# Substitutions in a minibinder against UPF0250 protein Sde_3336

The target is UPF0250 protein Sde_3336, from Gammaproteobacteria.

Target sequence: MSNQEPPKIEFPCPDYPIKTLGVASDEFLDVVLAVMDKHAPGFDRDKLEVRASSKGKFQSYTVYITATGIEQLQAIHEDLKKHPGTRMVM

Starting binder sequence: RLRELRAVQGRYYHRYTVLKTYYEYIAYILERAEEAEFEAEQTIEEAEAAARRYPEIADPLNGLIRRVKELLRRVRERIRRLRAQ

Here is the predicted structure of the unmutated complex.
């Protein structure tokens, strides 16, 4: 029987991934990086991961940050979702 | 080690939740359903690797993997129907 609640994340949480799926455009990547600069300054740009769909219509970007709290994560999600090209944030 | 395990398990629970919501409320046109398929496939691949890397949480991760696999099956069925119209 496994109707479990998820374990709680302890903060600060280093190397916490934020994955953003959206339209394949240079503007979309710039938006993702700007949001991360705003809310998680000092994240390691060398760890950025990019995955493209097989048809190239959409891409996802994984940025690893130090997560400092739920309010920070919520603000990141809200800012990313403001961009019309954003499809999922996870 | 415990902190890391909690973060990994929470990560995949969150990804499942986002995918489920996207399937339920958004993925009703072909492009949106294809996005759900793309992310579900990657979630399964990554969670399977995580279950191997973190055996202490393999059971809950395998449970999440089974849920995402069922979601992927439903997404693929919806894609077939959307392509047939």

Every structure and outcome here is computed, and none is measured.

## p.Arg11Val

What does valine do in place of Arg11, in the binder's first helix? The substitution is predicted to be harmful, so the starting design remains the running best. Arg11 rests against target Pro17, whereas valine, perhaps too short, finds no steady partner. The binder shifts, and its Arg6 and Gln9 leave target Pro7.

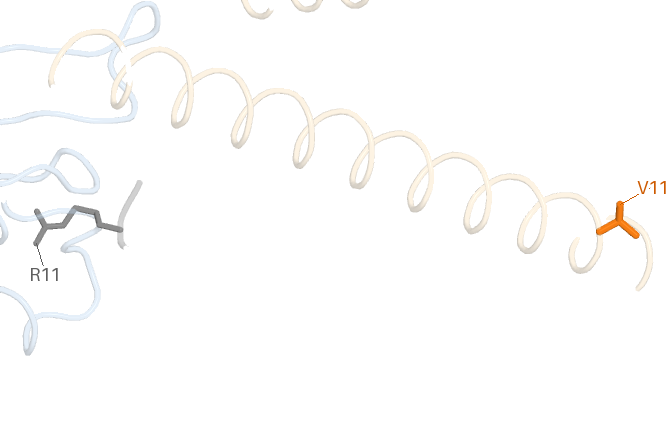
Close-up of p.Arg11Val, with the old binder laid onto the new pose: old side chain gray, new orange, and target residues (none near enough here) blue. In every panel, a dashed line is a polar contact in that particular model; the text follows the consensus of the predictions, so the two can differ.

## p.Phe38His

Can histidine replace Phe38 in the binder's second helix? By the model, binding becomes far less likely. Phe38 lies against target Leu21, Arg51, Ala52, Ser53 and Phe58. The variant cannot be placed reliably, which suggests that this patch needs a large, nonpolar ring.

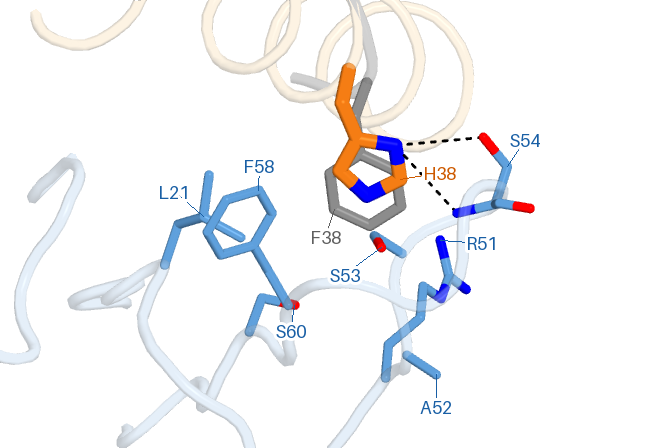
The p.Phe38His site, with target residues including Leu21, Arg51 and Phe58.

## p.Glu35Gln

What if the binder's second-helix Glu35 loses its charge? Weaker binding is predicted. Glutamine still touches target Leu21, Phe58 and Arg87, but the salt bridge to Arg87 goes, as does that residue's contact with binder Tyr22. Leaving this arginine without an acidic partner may be the cost.

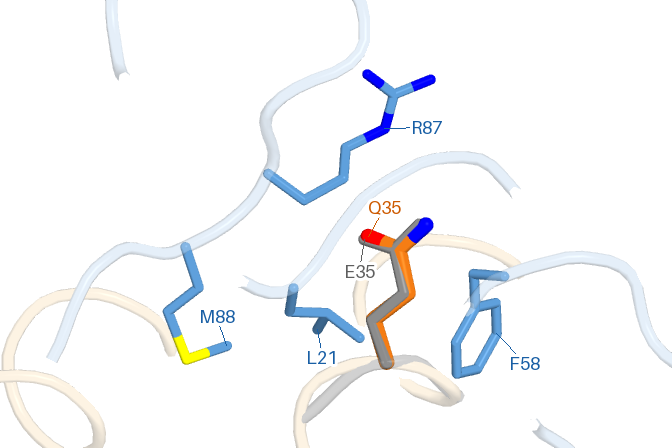
Target Leu21, Phe58, Arg87 and Met88 around p.Glu35Gln.

## p.Gln42Phe

How does an aromatic ring fare at binder position 42, in the second helix? This step is predicted to be harmful. Gln42 hydrogen-bonds to target Lys19 and leans on target Arg51. Phenylalanine touches both but cannot form that bond, probably a poor trade between charged neighbours.

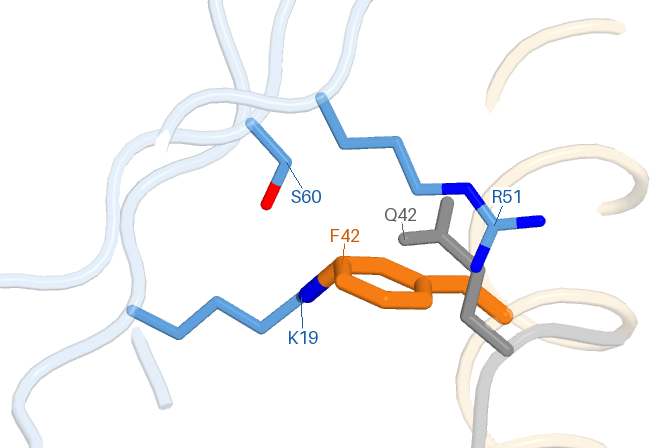
Close-up of p.Gln42Phe with target Lys19, Arg51 and Ser60.

## p.Arg32Ile

Does isoleucine suit the place of the binder's second-helix Arg32? The variant is predicted to bind much more weakly. Arg32 lies against target Arg87 despite their like charges, while isoleucine makes no lasting contact. Although new contacts form elsewhere, binder Phe38 loses target Phe58, and binder Gln42 loses its hydrogen bond to target Lys19.

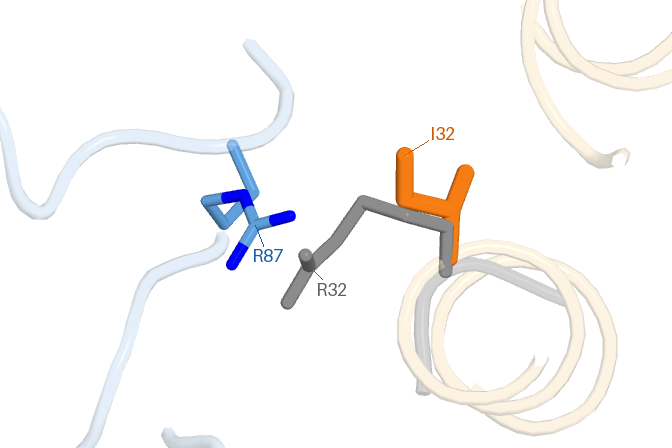
The p.Arg32Ile substitution beside target Arg87.

## p.Arg32Gln

What about polar, uncharged glutamine at the same position? It too is predicted to be very harmful. Target Arg87 loses contact with both this residue and binder Tyr22, and the bond from binder Gln42 to target Lys19 breaks again. Relieving charge repulsion apparently does not repay these losses.

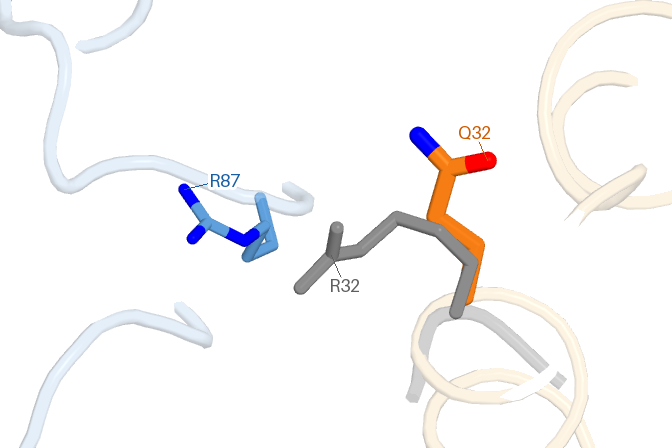
The p.Arg32Gln substitution beside target Arg87.

## p.Glu39Asp

What follows from shortening the binder's second-helix Glu39 by one carbon? The model makes binding far less likely. Aspartate keeps target Met88 and Met90 but loses the salt bridge to target Lys19 and the packing against target Leu21. Since the charge is unchanged, reach seems to be the problem.

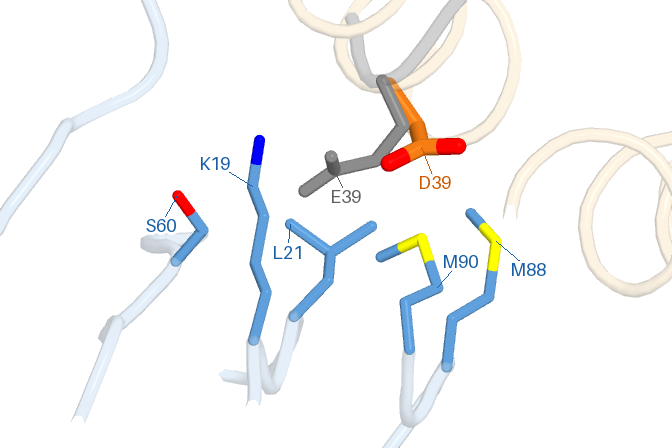
Target Lys19, Leu21, Ser60, Met88 and Met90 around p.Glu39Asp.

## p.Val18Met

Can the binder's first helix take methionine in place of Val18? Much weaker binding is predicted. Compact valine nestles against target Met88 and Met90, and a longer chain may crowd them. This is only a guess, because the variant has no dependable modelled position.

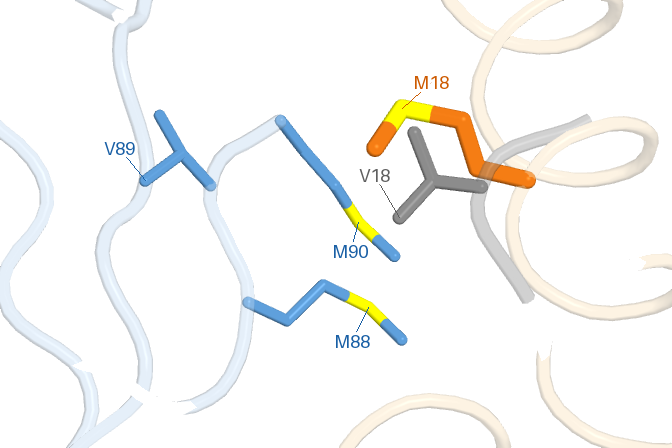
Close-up of p.Val18Met with target Met88, Val89 and Met90.

## p.Arg6Ile

How does isoleucine compare with Arg6, early in the binder's first helix? It is predicted to be harmful. Arginine touches target Pro7 and forms a salt bridge with target Glu10, and isoleucine does neither. The binder moves and its Gln9, Arg11 and Tyr13 lose their contacts, suggesting that Arg6 helps tether this helix.

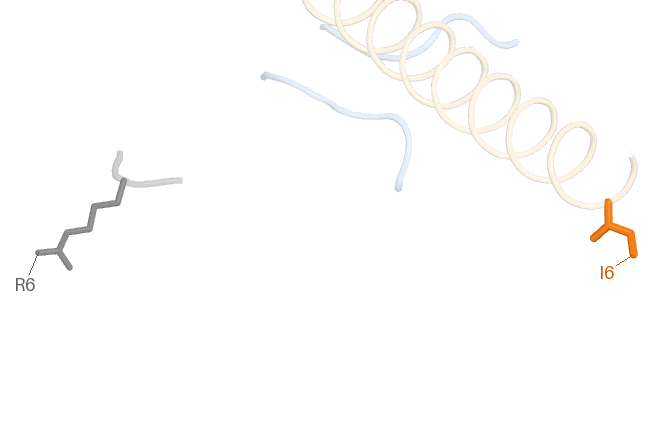
The p.Arg6Ile site, with the old binder superimposed on the new pose.

## p.Glu34Ala

What happens when the binder's second-helix Glu34 is trimmed to alanine? The design is less likely to bind, by the model. Either residue only grazes target Phe58, so the contacts do not explain the result.

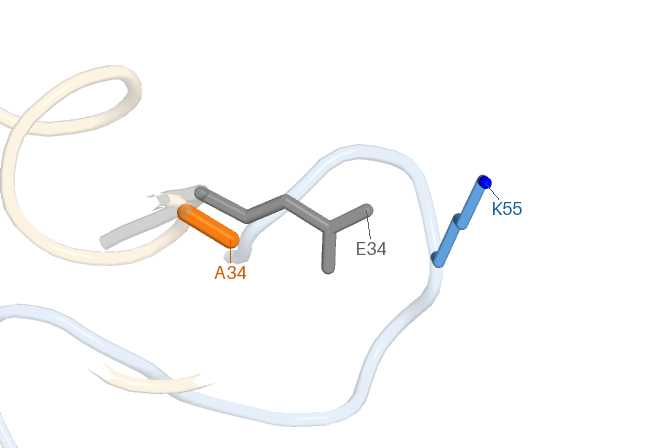
The p.Glu34Ala substitution near target Lys55.

## p.Gln9Arg

Does arginine serve in place of the binder's first-helix Gln9? The prediction is weaker binding. Glutamine sits against target Pro7, but arginine settles on nothing. In the shifted complex, binder Glu34 gains a hydrogen bond to target Ser53, while binder Arg6 and Arg11 lose their partners.

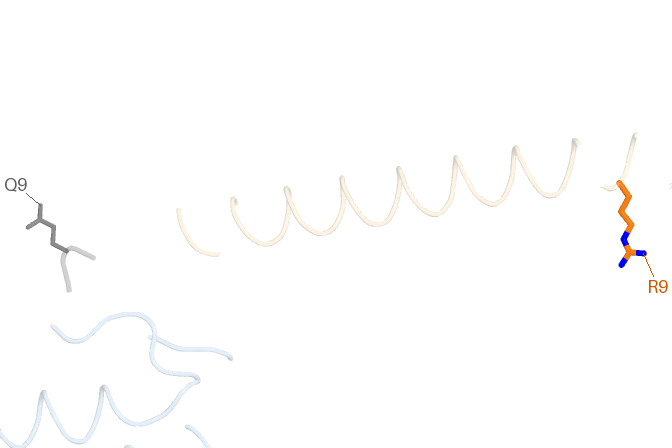
Close-up of p.Gln9Arg, with the old binder laid onto the new pose.

## p.Arg32Tyr

Could tyrosine stand in for binder Arg32? This step is predicted to be very harmful. The ring keeps contact with target Arg87, yet binder Phe38 and Glu39 lose target Phe58 and Leu21, respectively. As with isoleucine and glutamine, binder Gln42 loses its bond to target Lys19, so Arg32 may help seat the second helix.

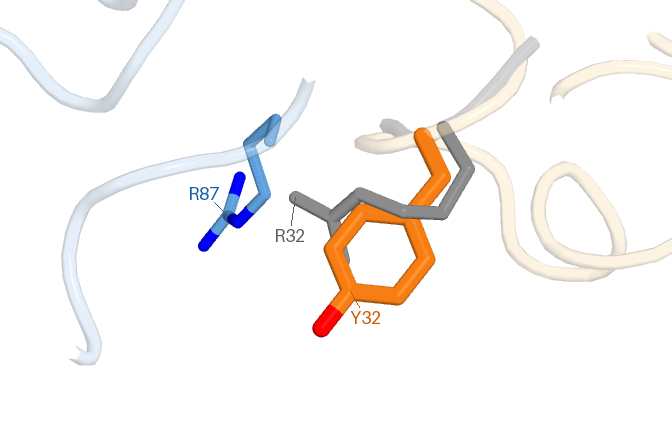
The p.Arg32Tyr substitution beside target Arg87.

## p.Gln9Met

How does nonpolar methionine do at binder position 9? By the model, binding is less likely. Like arginine, it gives up target Pro7, and the binder shifts, detaching its Arg6 and Arg11. Glutamine appears to fit this target loop better than either.

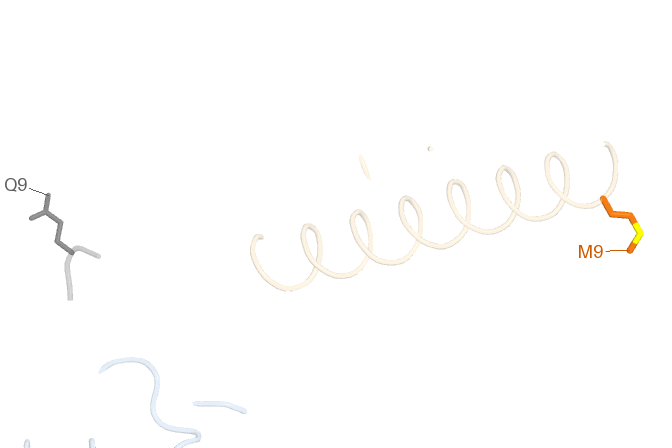
The p.Gln9Met site, with the old binder superimposed on the new pose.

## p.Tyr13Asp

What if the binder's first-helix Tyr13 becomes aspartate? The variant is predicted to bind more weakly. Aromatic rings pack well on proline, as Tyr13 does on target Pro6, and the small acid loses that contact. The binder repositions, and its Arg6 and Gln9 also let go of the loop.

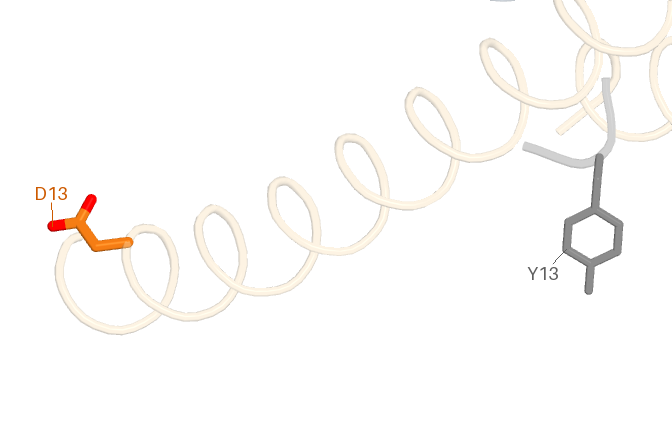
Close-up of p.Tyr13Asp, with the old binder laid onto the new pose.

## p.Glu39Met

Can methionine replace binder Glu39? The substitution is predicted to be helpful and becomes part of the running best. Methionine gives up the salt bridge but lies against target Lys19, Leu21, Ser60, Met88 and Met90. Binder Gln42 gains a hydrogen bond to target Ser60, and binder Glu45 a salt bridge to target Arg51. Together with the aspartate result, this suggests that length and packing matter more than charge on this largely nonpolar patch.

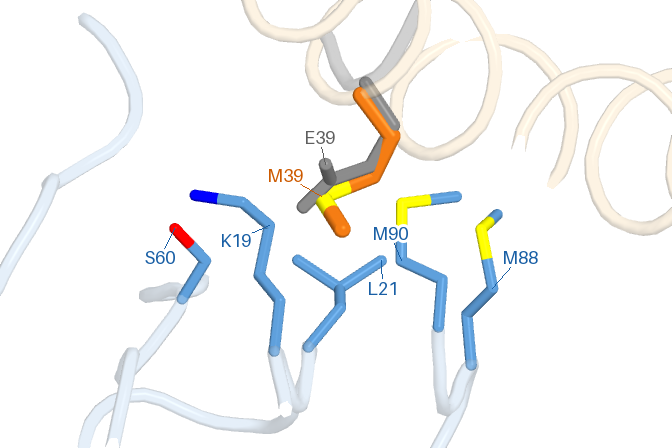
Target Lys19, Leu21, Ser60, Met88 and Met90 around p.Glu39Met.

## p.Glu35Gly

With Met39 in place, what does removing the side chain of binder Glu35 do? Tighter binding is predicted, and glycine is carried forward. It only brushes target Leu21 and Phe58, but binder Glu31 now meets target Phe58 and takes over the salt bridge to target Arg87. That handover, absent with glutamine, may explain the difference, even though binder Met39 loses target Ser60.

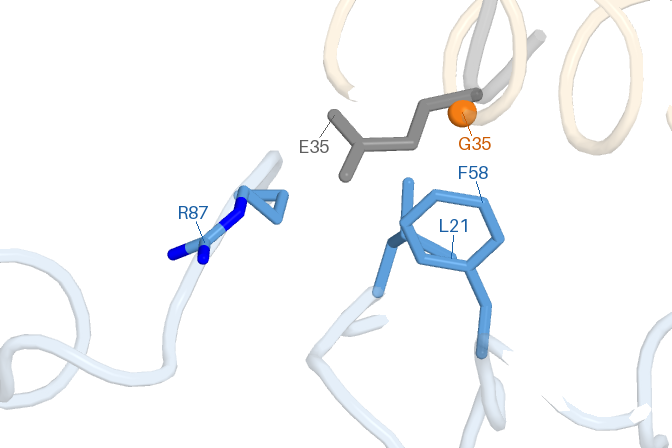
Close-up of p.Glu35Gly with target Leu21, Phe58 and Arg87.

## p.Arg11Ile

How does isoleucine fare at position 11 of the binder carrying Gly35 and Met39? The design is more likely to bind, by the model, and becomes the running best. Isoleucine keeps arginine's contact with target Pro17 and adds target Tyr16. Its extra carbon may supply reach that valine lacks, although valine is tested only without the other two substitutions.

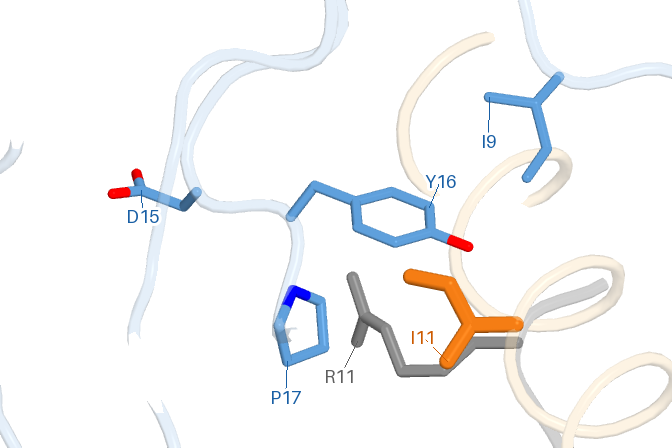
Target Ile9, Asp15, Tyr16 and Pro17 around p.Arg11Ile.

## p.Arg11Ile/p.Glu35Gly/p.Glu39Met

The best design overall combines these three substitutions. It is predicted to bind much more tightly than the start, and its interface is modelled with confidence.

Final binder sequence: RLRELRAVQGIYYHRYTVLKTYYEYIAYILERAEGAEFMAEQTIEEAEAAARRYPEIADPLNGLIRRVKELLRRVRERIRRLRAQ

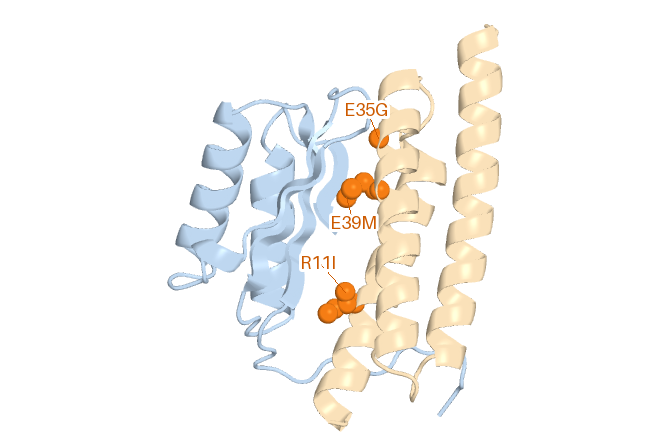
The whole final complex, with the target pale blue, the binder pale orange and the side chains that differ from the start as orange spheres.

## What this target wants from a binder

On the binder's first helix, the predictions favor Arg6, Gln9 and aromatic Tyr13 along the target loop holding Pro6, Pro7 and Glu10. They also favor nonpolar Ile11 against target Tyr16 and Pro17, and compact Val18 against target Met88 and Met90.

On the binder's second helix, they favor aromatic Phe38 and long, nonpolar Met39 over target Leu21. Polar binder residues surround this core: Gln42, Glu45 and Glu46 serve target Lys19 and Arg51, while Glu31 pairs with target Arg87 once binder position 35 is glycine. Binder Arg32 and Glu34 are worth keeping, though the reasons are less clear.

The predictions weigh most heavily against replacing binder Arg32, putting histidine at 38, shortening 39 or lengthening 18. They also disfavor loosening the first helix from the target loop, or leaving target Arg87 without an acidic partner.